Biochemist: A tryptophan sits on a helix of our target, a glutaredoxin family protein from Chloroflexota, at the site facing a nanobody. Both chains are numbered sequentially, with no antibody numbering scheme.

Target: MSREVTLYTRSDCGLCNEAIEELWMLRGSLGFTLVSRNVDDDPALIERYNDVVPVIAVGDHVVAHAPIDFTNLRDALSAALG

Starting nanobody: QVQLVESGGALVQPGGSLRLSCAASGFTDNDYYLRWYRQAPGKEREWVAGMDTRAGWKSYEDSVKGRFTISRDDARNTVYLQMNSLKPEDTAVYYCNVLDGDEYWGQGTQVTVSS

Here is the predicted structure of the unmutated complex.
Amino acid sequence: MSREVTLYTRSDCGLCNEAIEELWMLRGSLGFTLVSRNVDDDPALIERYNDVVPVIAVGDHVVAHAPIDFTNLRDALSAALG
Amino acid sequence: QVQLVESGGALVQPGGSLRLSCAASGFTDNDYYLRWYRQAPGKEREWVAGMDTRAGWKSYEDSVKGRFTISRDDARNTVYLQMNSLKPEDTAVYYCNVLDGDEYWGQGTQVTVSS
Repeated sequence: MSREVTLYTRSDCGLCNEAIEELWMLRGSLGFTLVSRNVDDDPALIERYNDVVPVIAVGDHVVAHAPIDFTNLRDALSAALG
Repeated sequence: QVQLVESGGALVQPGGSLRLSCAASGFTDNDYYLRWYRQAPGKEREWVAGMDTRAGWKSYEDSVKGRFTISRDDARNTVYLQMNSLKPEDTAVYYCNVLDGDEYWGQGTQVTVSS
């Protein structure tokens, strides 16, 4: 069973710094594998997420996207990871 | 026990280059989010660059883009900061910092850019 959280980013993304830092910290309490994907590397990802990067997802379920409310992120991730 | 040890700090002339190293040990998973910070005398510590070692994603503070490059040697669990075109304003103690469920700091290495 995969407990995987995907962060969709882009190359020059100031908001992505906050998201990646928070996700690396949350691994201590939630115990997930963090996978980052740069949308600039894949035209399909650009089309899907271009205006809302950073995006935090569990599988196909988008848990959060820009602008991210970090006060609720932990609970939302916990619910999505089940 | 997690340990971070920086090295490579030196005195260098403006326009010169240095490579800093951060040797990390004690991590169960060999991946983490590594950051470089610096602190000049009388100033607050400021972020310089970061790297997600699993994904290879890298980010830089605007004033160092194009001059500094972060990289990793997975075999030695060491992250580097290559600093080119150094300026007097780059003078600082440079710290490596790691996030993985907690935050860890190194002790720092002094970089001085002066004629």

Structural biologist: That residue is Trp24, with the target's Ile20, Glu21, Met25 and Arg27 nearby. Every structure and outcome here is a prediction, and none comes from measurement. Each design substitutes nanobody residues in the template, meaning the best design so far.

Biochemist: Which way does binding move with p.Leu99Asn in CDR3?

Structural biologist: Sharply downward, by prediction. Leu99 rests against the target's Glu21 and Met25, and with asparagine no reliable pose emerges. A small polar amide probably cannot replace that hydrophobic contact.

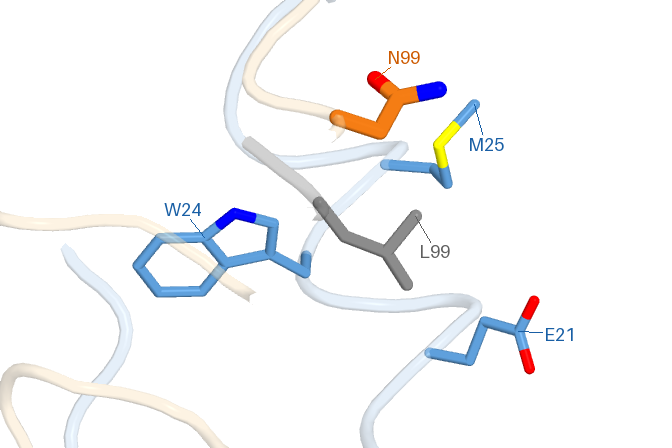
Close-up of p.Leu99Asn by target Glu21, Trp24 and Met25, with the old side chain gray, the new one orange and target residues blue. Only one of the repeated predictions is pictured each time, with dashes for its possible hydrogen bonds; the text goes by what most predictions agree on, which may be fewer bonds.

Biochemist: How does p.Tyr33Trp in CDR1 rank against the template?

Structural biologist: Far below it in predicted binding. Tyr33 lies against the target's Ile20, Glu21 and Trp24, whereas the variant has no credible placement. Being aromatic is apparently not enough.

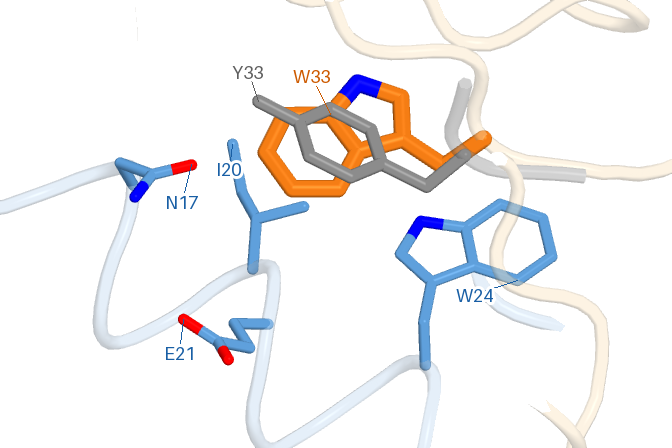
Close-up of p.Tyr33Trp by target Ile20, Glu21 and Trp24.

Biochemist: Does p.Arg35Asn in CDR1, with p.Glu103Met in CDR3, raise, lower or preserve binding?

Structural biologist: The pair is predicted to lower it greatly, leaving the pose uncertain. Arg35 forms a salt bridge with the target's Glu21, while Glu103 only grazes Met25. I suspect the lost charge pair, but neither substitution is isolated.

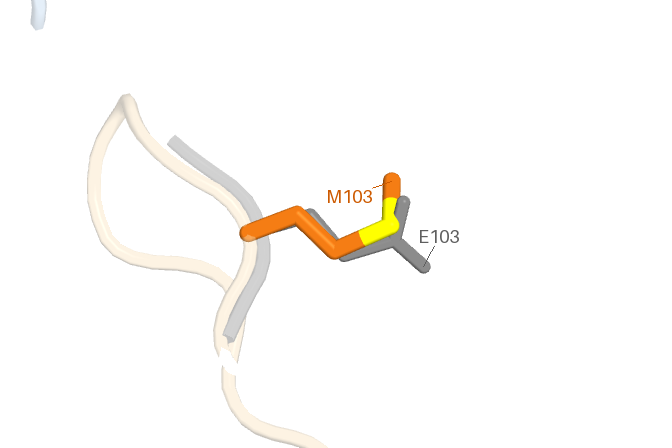
Close-up of p.Glu103Met laid onto the template's pose, with no target residue close enough to draw.

Biochemist: Where does binding go with p.Tyr33Leu plus p.Asp100Tyr in CDR3?

Structural biologist: Steeply down in the prediction, with no dependable complex. Tyr33 loses its ring, and Asp100, which touches the target's Trp24, loses the charge that pairs with Arg27. Either could be responsible.

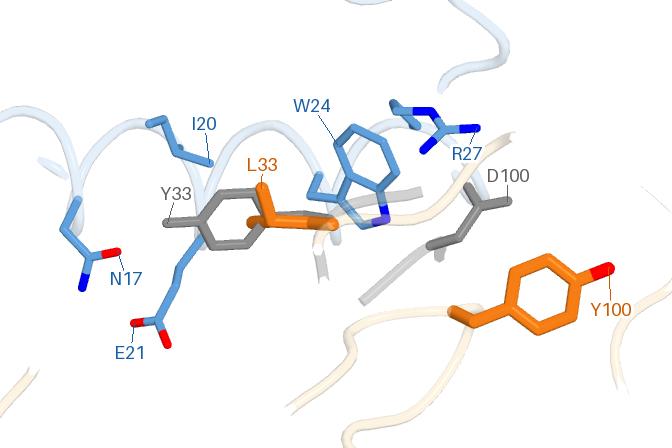
Close-up of p.Tyr33Leu and p.Asp100Tyr by target Ile20, Glu21, Trp24 and Arg27.

Biochemist: Where does p.Trp57Tyr in CDR2 rank?

Structural biologist: Above the template in predicted binding. Trp57 leans on the target's Cys16 and Ile20. Tyrosine keeps Ile20, reaches Thr9 and hydrogen-bonds to Asn17, so a smaller ring with a hydroxyl seems to suit this partly polar patch. This design becomes the template.

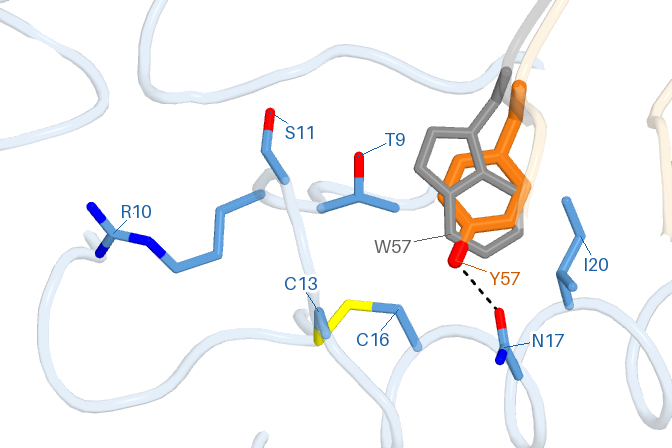
Close-up of p.Trp57Tyr by target Thr9, Cys16, Asn17 and Ile20.

Biochemist: What do p.Asp31Asn and p.Tyr32Ala in CDR1 do to binding together?

Structural biologist: They are expected to lower it drastically. Both original residues merely brush the target's Trp24, so their contacts don't explain why the pose becomes unreliable. Tyr32 might support the loop's shape, but the pair cannot establish that.

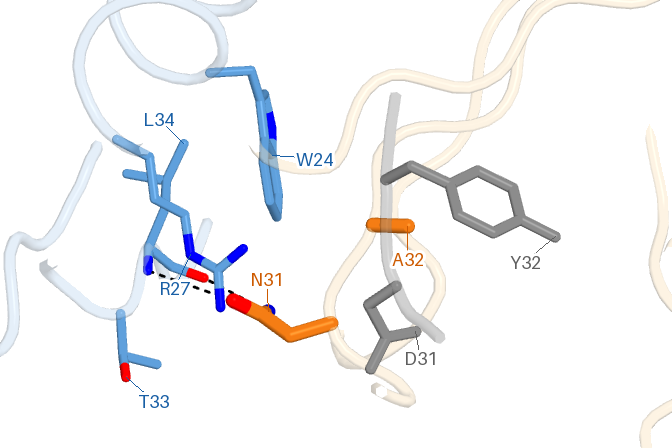
Close-up of p.Asp31Asn and p.Tyr32Ala by target Trp24 and Arg27.

Biochemist: Which direction does p.Tyr33Lys take it?

Structural biologist: Far downward, as modelled, with no settled pose. Lysine could in principle pair with the target's Glu21, but a flexible charged chain probably replaces the tyrosine ring poorly against Ile20 and Trp24.

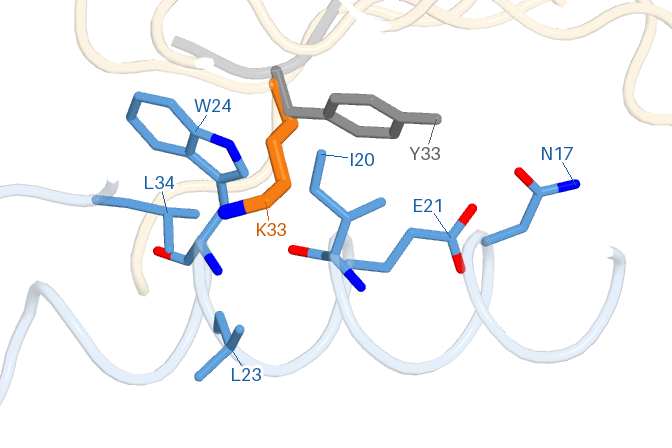
Close-up of p.Tyr33Lys laid onto the template's pose, by target Ile20, Glu21 and Trp24.

Biochemist: How does p.Ala55Asn in CDR2 compare with the template?

Structural biologist: Its predicted binding falls far below. Ala55 sits against Ser36 on a target strand, and the variant cannot be placed with confidence. That modest contact doesn't explain so large a loss.

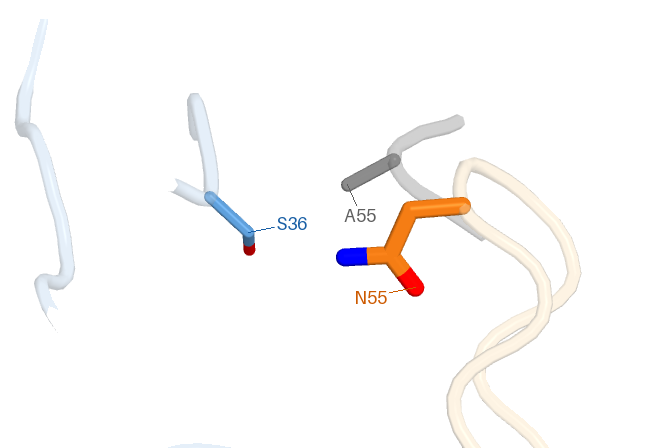
Close-up of p.Ala55Asn by target Ser36.

Biochemist: Does p.Asp29Lys in CDR1, with p.Ala55Val, raise, lower or preserve binding?

Structural biologist: Lowers it, the prediction says. Asp29's salt bridge with the target's Arg27 gives way to two positive charges close together, while Val55 keeps the Ser36 contact. Repulsion is plausible, though valine may contribute.

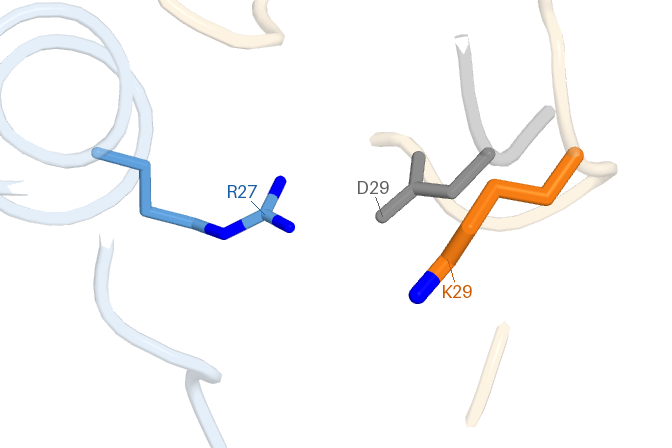
Close-up of p.Asp29Lys by target Arg27.

Biochemist: Which way does it move with p.Asp52Glu and p.Ala55Asp, both in CDR2?

Structural biologist: Upward, by prediction. Like Asp52, Glu52 touches the target's Ile20 and Trp24 and hydrogen-bonds to Trp24, but it adds hydrogen bonds to Ser36, including its backbone. Asp55 trades alanine's Ser36 contact for a light touch on Leu34 and Val35, and Asp29's salt bridge disappears. Glutamate's longer reach may help by linking helix and strand, although the credit belongs to the pair. Both enter the template.

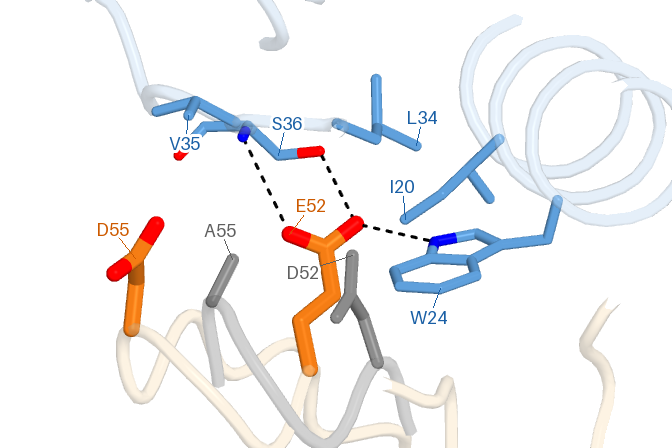
Close-up of p.Asp52Glu and p.Ala55Asp by target Ile20, Trp24, Leu34, Val35 and Ser36.

Biochemist: How does p.Arg54Trp in CDR2 rank?

Structural biologist: Far below the template in computed binding, without a trustworthy pose. Arg54 only skims the target's Thr33, Leu34 and Val35, so lost contacts explain little. A bulky, rigid ring may fit badly beside the strand.

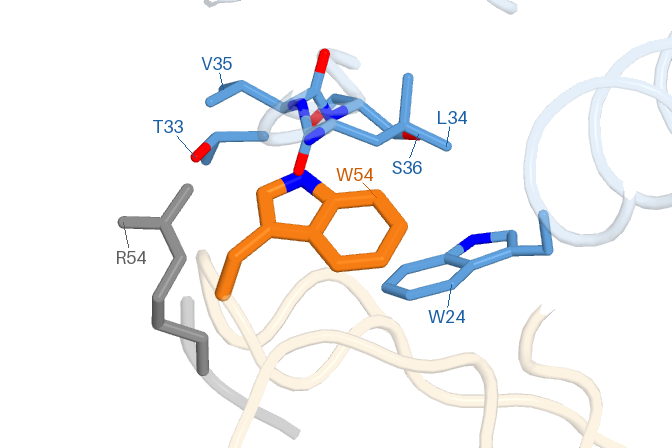
Close-up of p.Arg54Trp laid onto the template's pose, by target Thr33, Leu34 and Val35.

Biochemist: What does p.Tyr57Trp do to binding in this template?

Structural biologist: It is predicted to lower it severely. Tyr57 now hydrogen-bonds to the target's Thr9 and rests on Ile20 and Ser36. Restoring tryptophan leaves no convincing pose, although the starting nanobody accommodates it. The altered CDR2 perhaps depends more on tyrosine.

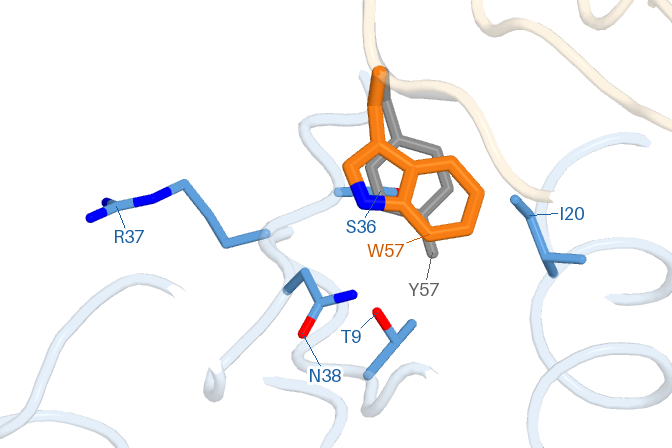
Close-up of p.Tyr57Trp laid onto the template's pose, by target Thr9, Ile20 and Ser36.

Biochemist: Where does binding go with p.Asp31Asn alone?

Structural biologist: Up, in the prediction. In this template Asp31 has a salt bridge and a backbone hydrogen bond to the target's Arg27. Asn31 gives those up and settles against Trp24, while Tyr57 gains a hydrogen bond to the target's Cys13 backbone. A neutral amide may sit more comfortably by the ring, so we carry it forward. This casts suspicion on p.Tyr32Ala in the earlier pair, though the template differs.

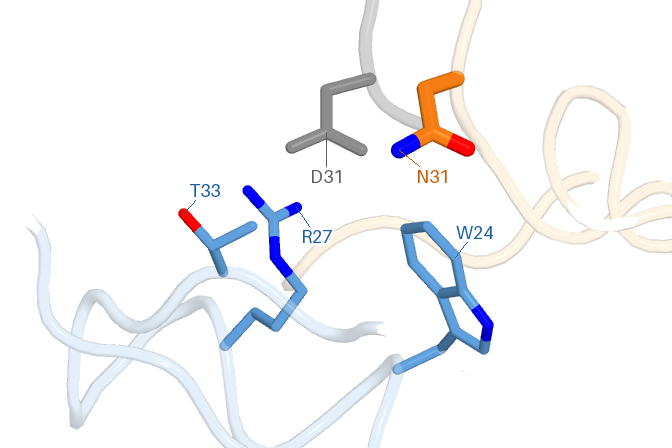
Close-up of p.Asp31Asn by target Trp24 and Arg27.

Biochemist: How should p.Arg54Lys be ranked?

Structural biologist: About level with the template in predicted binding. Arg54 here hydrogen-bonds to the target's Leu34 backbone, while lysine makes no lasting contact. That bond seems dispensable, at least if the side chain stays flexible and positive. The template keeps arginine.

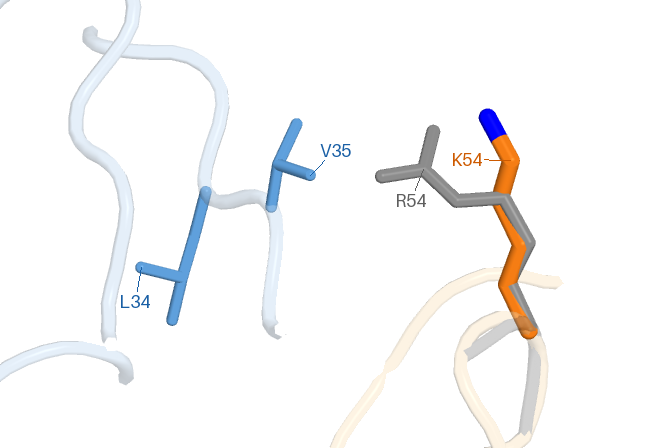
Close-up of p.Arg54Lys by target Leu34 and Val35.

Biochemist: Does p.Ser59Asp in CDR2, with p.Gly101Asp in CDR3, raise, lower or preserve binding?

Structural biologist: Lowers it greatly, as computed. Asp101 keeps glycine's backbone-to-backbone hydrogen bond with the target's Trp24, adds a salt bridge to Arg27 and engages Gly28. But Asp59 loses serine's hydrogen bond to the target's Asn17, Tyr57 loses its bond to Cys13, and Asp100 slips off Trp24. The new contacts apparently don't repay the losses, whichever substitution causes them.

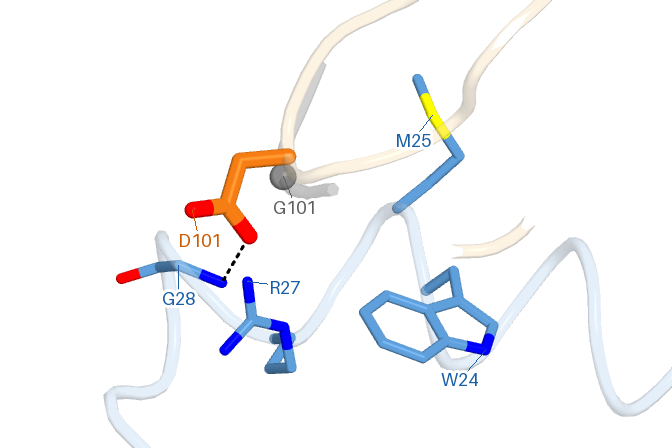
Close-up of p.Gly101Asp by target Trp24, Arg27 and Gly28.

Biochemist: Which direction with p.Asp100Tyr and p.Gly101Tyr?

Structural biologist: Downward, by prediction. Tyr100 loses the salt bridge and scarcely reaches the target's Trp24 and Arg27. Tyr101 hydrogen-bonds to Arg27 and lies against it and Gly28, but the backbone bond to Trp24 is gone. Leu99 shifts from Glu21 to Trp24, and Asn31 leaves Trp24. Together the rings seem to displace a useful arrangement.

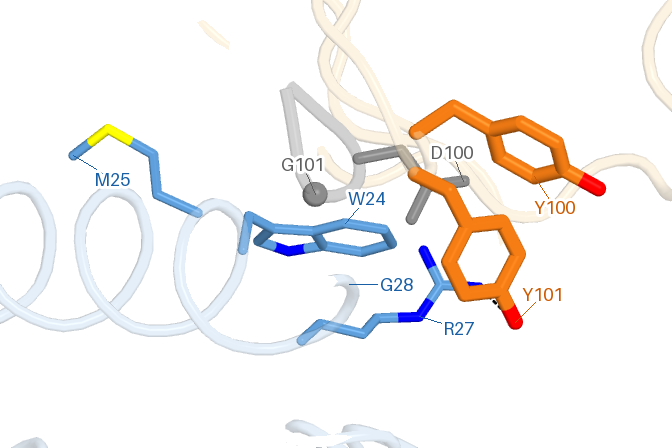
Close-up of p.Asp100Tyr and p.Gly101Tyr by target Trp24, Arg27 and Gly28.

Biochemist: And where does p.Gly101Arg rank?

Structural biologist: Far below the template for predicted binding, with the pose unresolved. Glycine's backbone bond to Trp24 may work best without a side chain, and arginine would also bring positive charge near the target's Arg27.

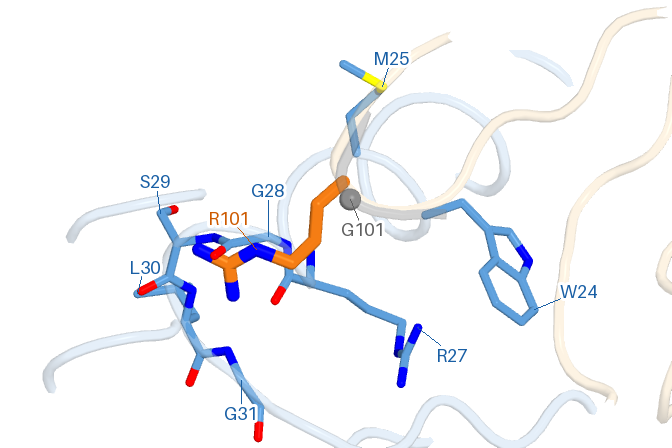
Close-up of p.Gly101Arg laid onto the template's pose, by target Trp24, Arg27 and Gly28.

Biochemist: What does p.Leu99Trp do to binding?

Structural biologist: Lowers it heavily in the model, and no firm pose appears. Tryptophan is hydrophobic, but may be too large for leucine's place against the target's Glu21 and Met25.

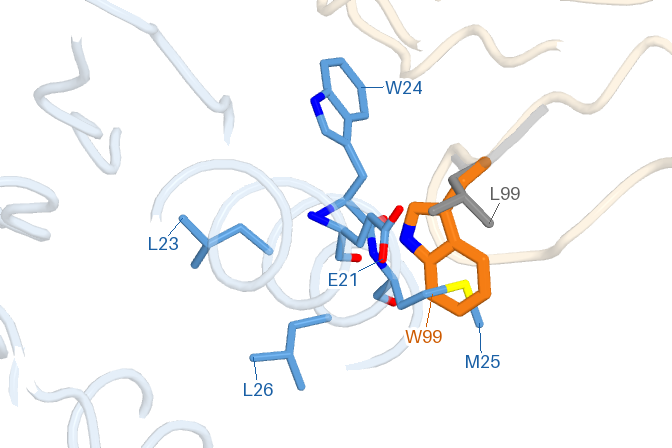
Close-up of p.Leu99Trp laid onto the template's pose, by target Glu21, Trp24 and Met25.

Biochemist: Which way does binding move with p.Leu99Phe?

Structural biologist: Far downward, by prediction, again without a reliable pose. With asparagine and both rings faring badly, the spot by the target's Glu21 and Met25 appears to need leucine's shape as well as its hydrophobicity.

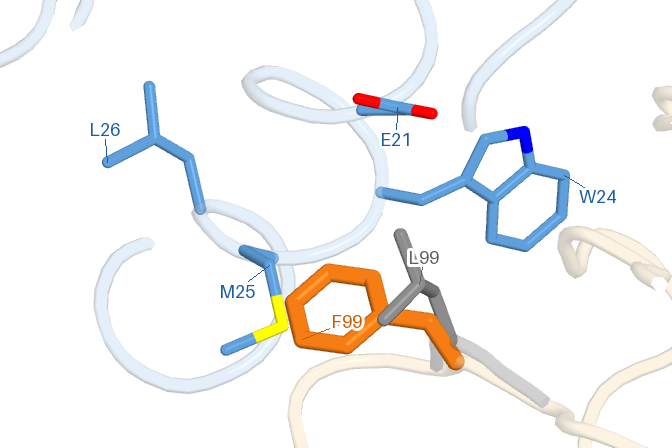
Close-up of p.Leu99Phe laid onto the template's pose, by target Glu21, Trp24 and Met25.

Biochemist: Which design is best overall?

Structural biologist: The one carrying p.Asp31Asn, p.Asp52Glu, p.Ala55Asp and p.Trp57Tyr. Its predicted binding is far better than the starting nanobody's, and its interface is modelled with confidence.

Final nanobody: QVQLVESGGALVQPGGSLRLSCAASGFTDNNYYLRWYRQAPGKEREWVAGMETRDGYKSYEDSVKGRFTISRDDARNTVYLQMNSLKPEDTAVYYCNVLDGDEYWGQGTQVTVSS

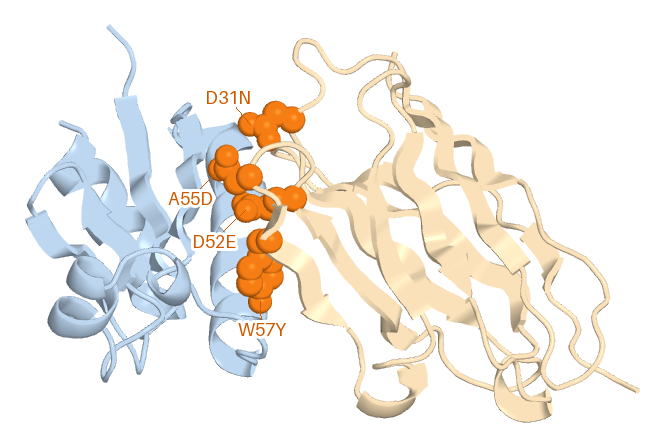
The whole final complex, with the target pale blue, the nanobody pale orange and side chains that differ from the start as orange spheres.

Biochemist: What does this target want from a binder?

Structural biologist: The predictions favor surrounding the target's Trp24 with Asn31, Tyr33, Glu52 and Asp100, plus Gly101 for the backbone hydrogen bond. Along the helix, they favor tyrosine at nanobody position 33, leucine at 99, and tyrosine at 57, which covers the target's Thr9, Cys16 and Ile20 and hydrogen-bonds to Cys13 and Asn17.

Polar contacts complete the modelled interface. Glu52 and Asp55 hydrogen-bond to the target's Ser36, and Ser59 to its Asn17. The nanobody's Arg35, Asp100 and framework Lys65 pair with Glu21, Arg27 and Asp12 respectively, although no design isolates those salt bridges. Position 54 accepts arginine or lysine.

The predictions argue against tryptophan at 33, 54, 57 or 99, against other replacements tried for Tyr33, Leu99 and Gly101, and against positive charge near the target's Arg27. They favor a close fit around Trp24 over added bulk or an extra salt bridge.